# Shaping a helical minibinder against a bacterial 2Fe-2S ferredoxin

Target ferredoxin: MPQLIILPHEELCPEGVVIEVEKGISVCNALLANDIEIEHACEMSNACTTCHIYVREGFDSIAESDETEDDLLDKAWGLDPDSRLSCQAIVDNADLVIEIPKYTINQVSENH

Starting minibinder, 88 residues: QHYGADLSMPEMRAFVERHAREMLRRYARRNGLSLERELRRHADLWQDFHREMEEGAEAMRRMSLEEIKMLVAIYVLIMIARMERRRQ

Predicted starting complex, target first:
């Protein structure tokens, strides 16, 4: 089973955590199932940036982002080349190293 | 105030070792394990940890102590992940 290594995040998991997940779950759902309460304001509908993460290892194992995700990511706080929306990042065969950003920008309330 | 350059190399090694052992001790307690037995069982992983920390020592001089703690935590988490995989 793939492992997610969740890097330390002051509010959500101060010491980090290692979780085992099944292939096919989104990173967002894996985090929530393990009590890591990442924001997901649009309920995972690919319409906001609150579930933004960085995939520090295993990035290329995840199916490529689509144009909708890329457009949303352009608005994210702290965008970098490793950025993905965790609700769109589906666990495949590789272990992942995930960093949760310190801040998010809520884009959903104005459109939904 | 406090950067890695403020520590001698022995002090930095002690700081790294102490923080790593604190995390591993909490991990061992959560899982009903003996820390010392786990470190003997996985001596290769513990040796790899020390090797990684030695290879990064010069870079750690330019890091804050809080950044060094985060780096230590990352490598301890990698070690825990590998120990967990061996138990399966």

The site on the ferredoxin combined a nonpolar patch (Ile5, Leu7, Pro8, Val17, Val18 and Val97) with polar residues such as Gln3 and the acidic Glu15, Glu20, Glu57 and Asp95. The starting binder laid its fourth helix across these strands and loops, while its first helix reached Glu15.

Every structure and binding effect described here was predicted by computation, not measured. Each variant was made from the best design so far, called the parent, and compared with it.

## Helix 4 on the target's strands, and a position in helix 1

Under R85L, interaction with the target was predicted to be strongly disfavoured. In the parent, Arg85 of helix 4 lay against target Gln3, hydrogen-bonded to it and to the Met1 backbone, and formed a salt bridge with Asp95. A leucine side chain could supply none of these polar bonds, and the variant had no reliable placement on the target.

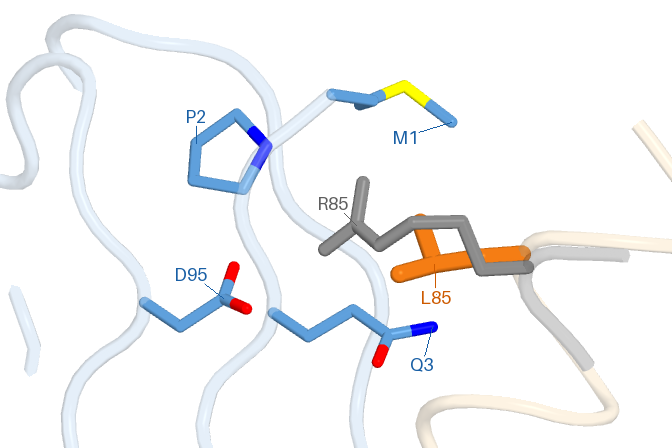
R85L beside target Met1, Pro2, Gln3 and Asp95, with the old side chain gray, the new one orange and target residues blue. Here and below, any dashes link polar atoms that lie close in one sampled model; the description keeps to bonds found in a majority of the models.

Variant H19E was annotated as affinity-preserving in the prediction. Neither histidine nor glutamate at this helix 1 position held a lasting contact with the target, and the parent was kept.

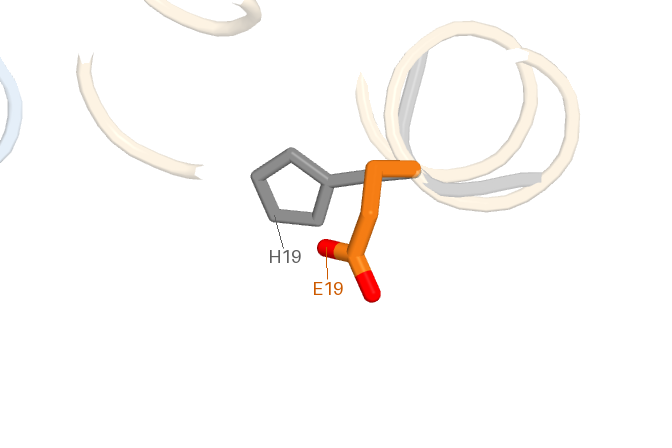
H19E, with the old binder laid onto the new pose and no target residue near enough to draw.

When A81I was set against the parent, its predicted binding was judged worse. Ala81 of helix 4 sat against target Ile5 and Val18 and made a backbone hydrogen bond to Gln3. The variant could not be placed with confidence, perhaps because a branched side chain prevented so close an approach.

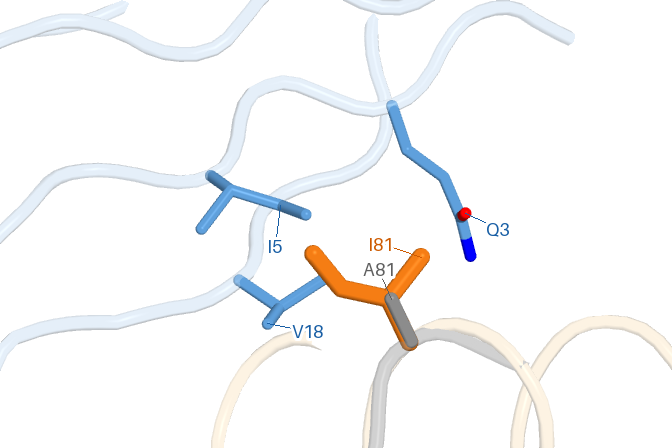
A81I laid onto the parent's pose, near target Gln3, Ile5 and Val18.

Taken on its own, I74V appeared binding-neutral in the model. Both side chains at this helix 4 position rested on target Leu7, so isoleucine's extra carbon seemed to add little. The parent stayed.

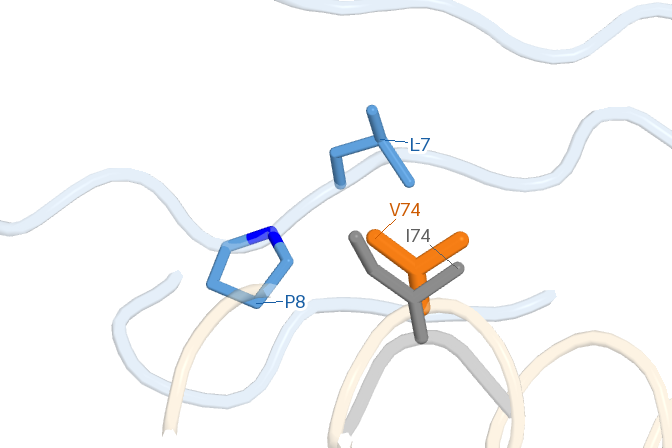
I74V with target Leu7 and Pro8.

L77Y/A81I/E84Y was flagged for a predicted loss of affinity. Binder Leu77 had covered target Ile5, Pro8, Gly16 and Val17, whereas Glu84 only grazed Gln3. With the bulkier helix 4, no dependable pose emerged. A81I had already lost ground alone, so the effect of the tyrosines remained unclear.

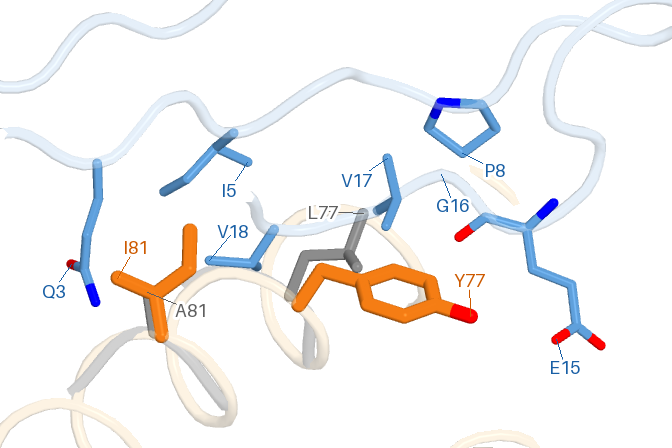
L77Y and A81I laid onto the parent's pose, with target residues including Ile5, Pro8, Val17 and Val18.

A81L on the binder sent predicted binding down relative to the parent. Like isoleucine, leucine left the pose uncertain, suggesting that the space over target Ile5 and Val18 was too shallow for a larger side chain, wherever it branched.

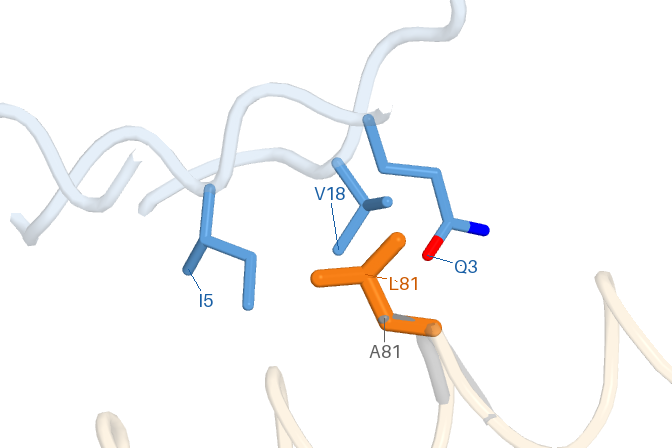
A81L laid onto the parent's pose, near target Gln3, Ile5 and Val18.

## The surface around target Val18 and Gln3

Under Y3F/A59E/E84Q, the modelled interaction was favoured. Binder positions 3, in a loop, and 59, in helix 3, had no stable target contact before or after. Gln84 settled onto target Val18, where Glu84 had merely brushed Gln3. Removing a negative charge near an acidic surface may have helped, but no replacement was isolated. All three passed into the new parent.

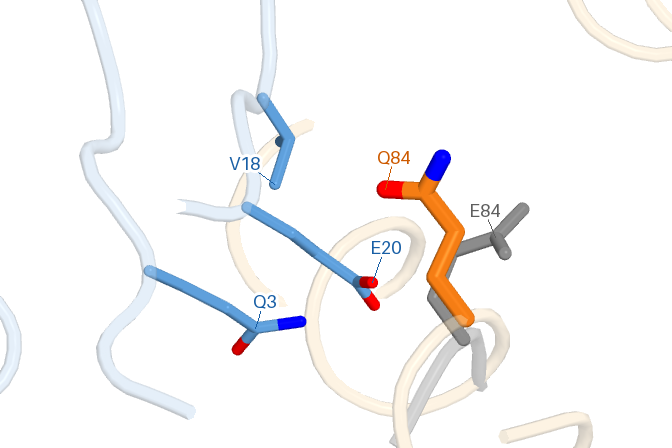
E84Q with target Gln3, Val18 and Glu20.

Variant M70Y/L77F/I80V was predicted to be sharply affinity-lowering. Along the parent's helix 4, Met70 touched target Pro8, Ile80 touched Val18, and Leu77 lay among Ile5, Pro8, Gly16, Val17 and Val18. The variant gave no trustworthy pose. Rigid rings may have fitted poorly, or the shorter valine may have lost contact.

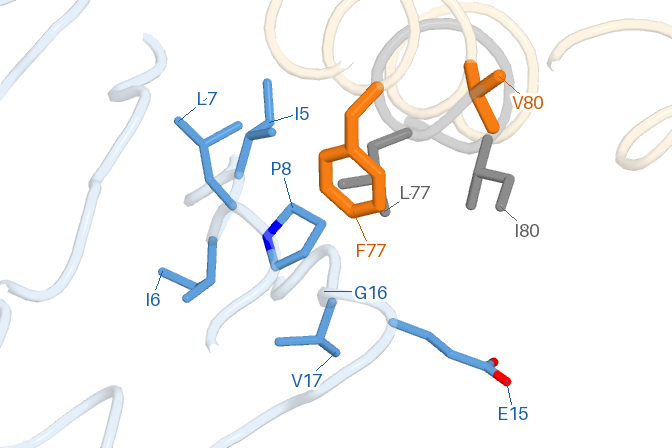
L77F and I80V with target residues including Ile5, Leu7, Pro8, Gly16 and Val17.

Compared with the parent, Q84M was judged better in computed binding. Gln84 had contacted target Val18, and methionine lay against both Val18 and Glu20. Its flexible, nonpolar chain probably covered this stretch of strand more fully. Met84 was carried forward.

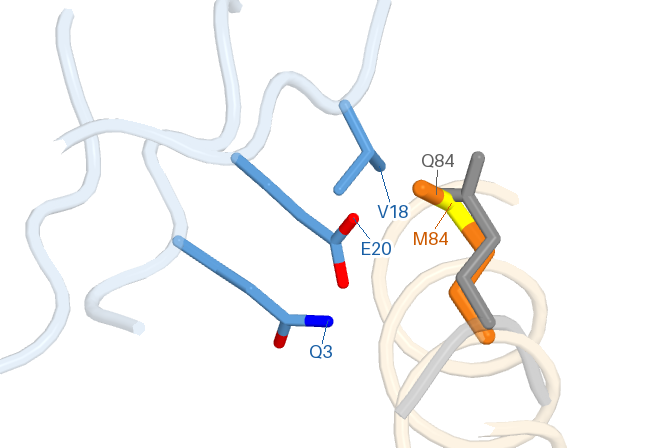
Q84M with target Gln3, Val18 and Glu20.

By itself, R85G appeared to disfavour predicted binding severely. Glycine scarcely reached target Gln3, and the hydrogen bonds to Met1 and Gln3 vanished along with the Asp95 salt bridge. Glycine can also loosen a helix, but helix-friendly leucine had failed here too, which pointed to the lost polar bonds.

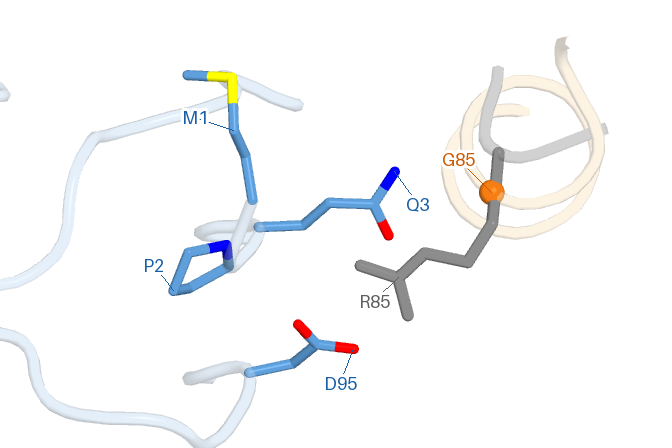
R85G with target Met1, Pro2, Gln3 and Asp95.

## Target Leu7, Pro8 and the neighbouring glutamates

I74K was flagged for a predicted gain in affinity. Binder Ile74 by now made only slight contact with target Leu7. Lysine lay along Leu7 and Glu57 and formed a salt bridge with the latter, its hydrocarbon stem and charged tip apparently suiting this boundary between nonpolar and acidic surface. Elsewhere, binder Arg30 paired with target Glu15, Leu77 reached Leu7, and Met70 moved from Pro8 to Leu7. This variant became the parent.

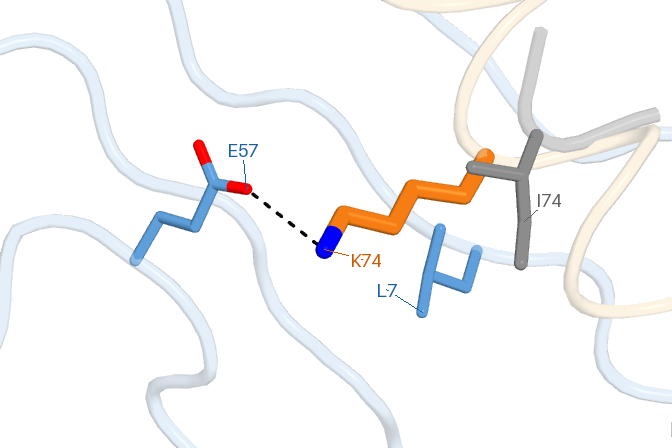
I74K with target Leu7 and Glu57.

R26K on the binder left predicted binding about level with the parent. Lysine kept the salt bridge from helix 1 to target Glu15 and also rested against that residue, so either positive side chain seemed adequate. Arg26 was retained.

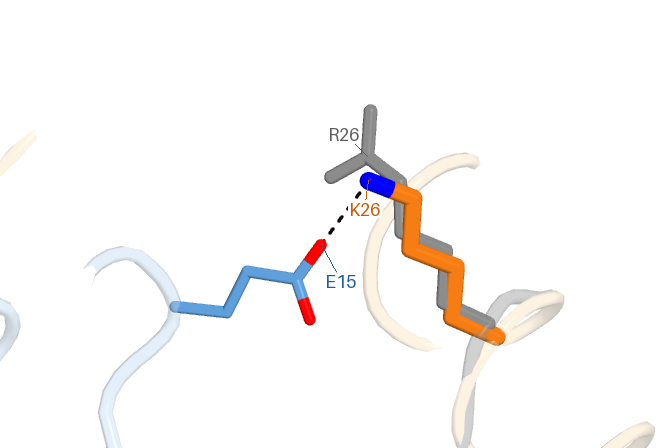
R26K with target Glu15.

Under R37G/R41E/K74I, interaction was computed to be disfavoured. Positions 37 and 41 of helix 2 had no persistent target contact in either design. Restoring Ile74 removed the salt bridge to target Glu57 and most contact with Leu7. Binder Arg30 also lost its bridge to Glu15, Met70 left Leu7, and target Pro8 met Met70 and Leu77 in place of Ala73. The reversal at 74 was a plausible cause, although the helix 2 replacements may have contributed.

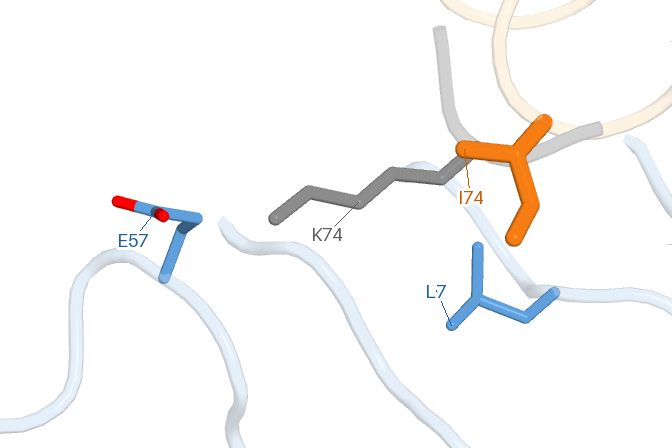
K74I with target Leu7 and Glu57.

Variant A73W was annotated as strongly affinity-lowering in the model. Ala73 of helix 4 had fitted against target Pro8, whereas tryptophan lay on Glu15. Binder Met23 gained contact with Glu15 and Leu77 with Pro8, but Met70 lost Leu7 and Lys74 lost Glu57, salt bridge included. The large ring probably shifted the helix.

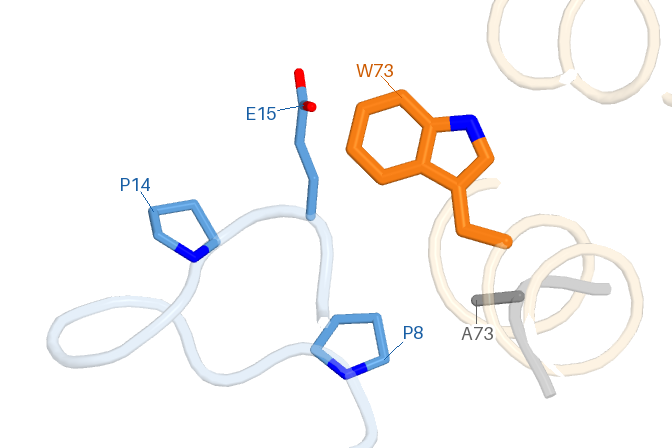
A73W with target Pro8, Pro14 and Glu15.

## Along the length of helix 4

Weighed against the parent, M70G/K74Y/A81W was judged far worse in predicted binding. Glycine removed the side chain resting on target Leu7, tyrosine removed the charge paired with Glu57, and tryptophan added bulk at the position facing Ile5 and Val18. No convincing pose was found, and any of the three could have been responsible.

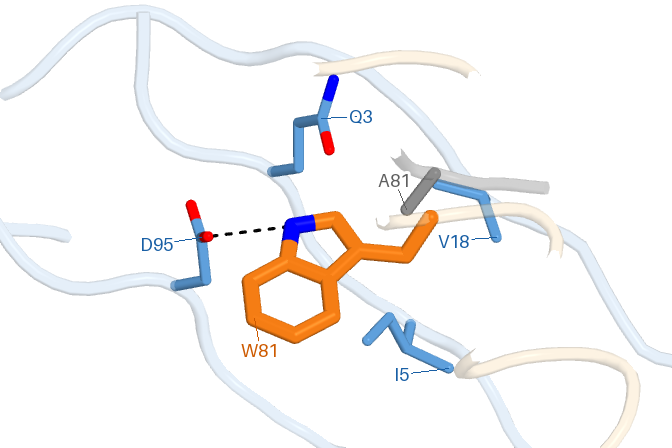
A81W with target Gln3, Ile5, Val18 and Asp95.

Taken together, H19E/R25E/M84Q appeared to favour binding in the prediction. Neither helix 1 position held a steady target contact before or after, and Gln84 only skimmed target Gln3 and Val18, where methionine had covered Val18 and Glu20. Binder Arg30 gained packing against target Glu15 and Ile78 against Val97, while Leu77 left Val17 and Val18. These contacts did not clearly explain the gain, especially as H19E alone had been neutral and Met84 had earlier outperformed glutamine. All three replacements were carried forward.

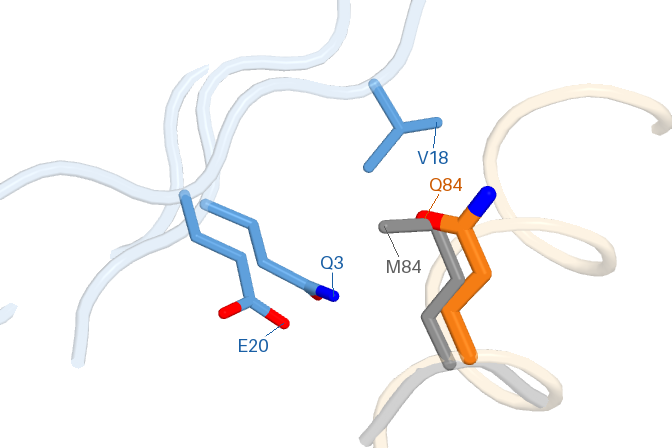
M84Q with target Gln3, Val18 and Glu20.

A73N was flagged for a large predicted loss of affinity. Asparagine hardly met target Pro8, on which alanine had rested. Packing was also lost between binder Arg30 and target Glu15, Met70 and Leu7, and Lys74 and Glu57. Since both a polar amide and an aromatic ring had fared badly here, size was the likeliest shared problem.

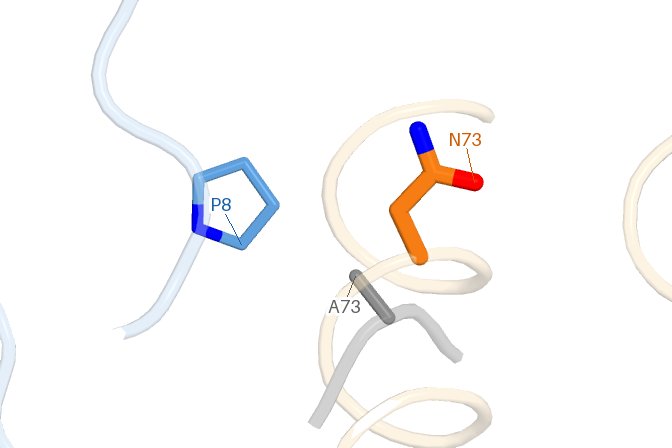
A73N with target Pro8.

## The interface as a whole

The best design was the H19E/R25E/M84Q variant, which differed from the start by Y3F/H19E/R25E/A59E/I74K/E84Q. It was predicted to bind far better than the starting binder, and its interface was modelled with confidence.

Final sequence: QHFGADLSMPEMRAFVEREAREMLERYARRNGLSLERELRRHADLWQDFHREMEEGAEEMRRMSLEEIKMLVAKYVLIMIARMQRRRQ

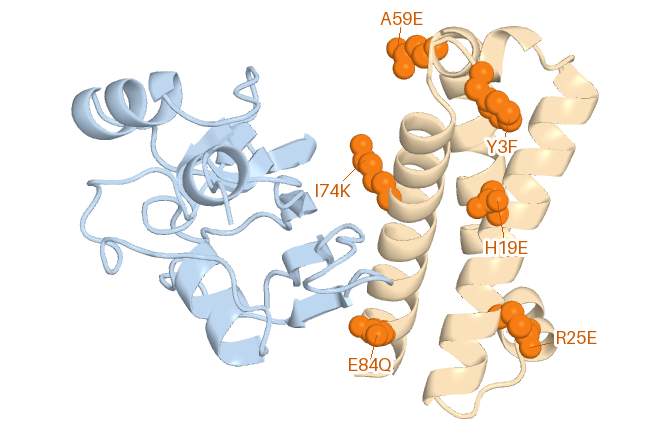
The final complex, with the target pale blue, the binder pale orange and side chains that differ from the start as orange spheres.

The predictions favoured a helix lying close against the nonpolar patch, with alanine at binder position 73 over target Pro8 and at 81 over Ile5 and Val18. Around them, binder Met70, Leu77 and Ile78 supplied nonpolar contact with target Ile5, Leu7, Pro8 and Val97. Position 84 was less settled, with uncharged glutamine and methionine each appearing in improved variants.

At the acidic rim, the predictions favoured positive side chains on the binder: Arg85 for target Asp95, Gln3 and the Met1 backbone, Lys74 for Glu57, and arginine or lysine at 26, alongside Arg30, for Glu15. Binder Gln88 added a hydrogen bond to target Glu20. The changes to avoid, by these predictions, were enlarging either alanine and giving up Arg85 or Lys74. Aromatic residues at 70 and 77 also warranted caution, although they were tried only alongside other replacements.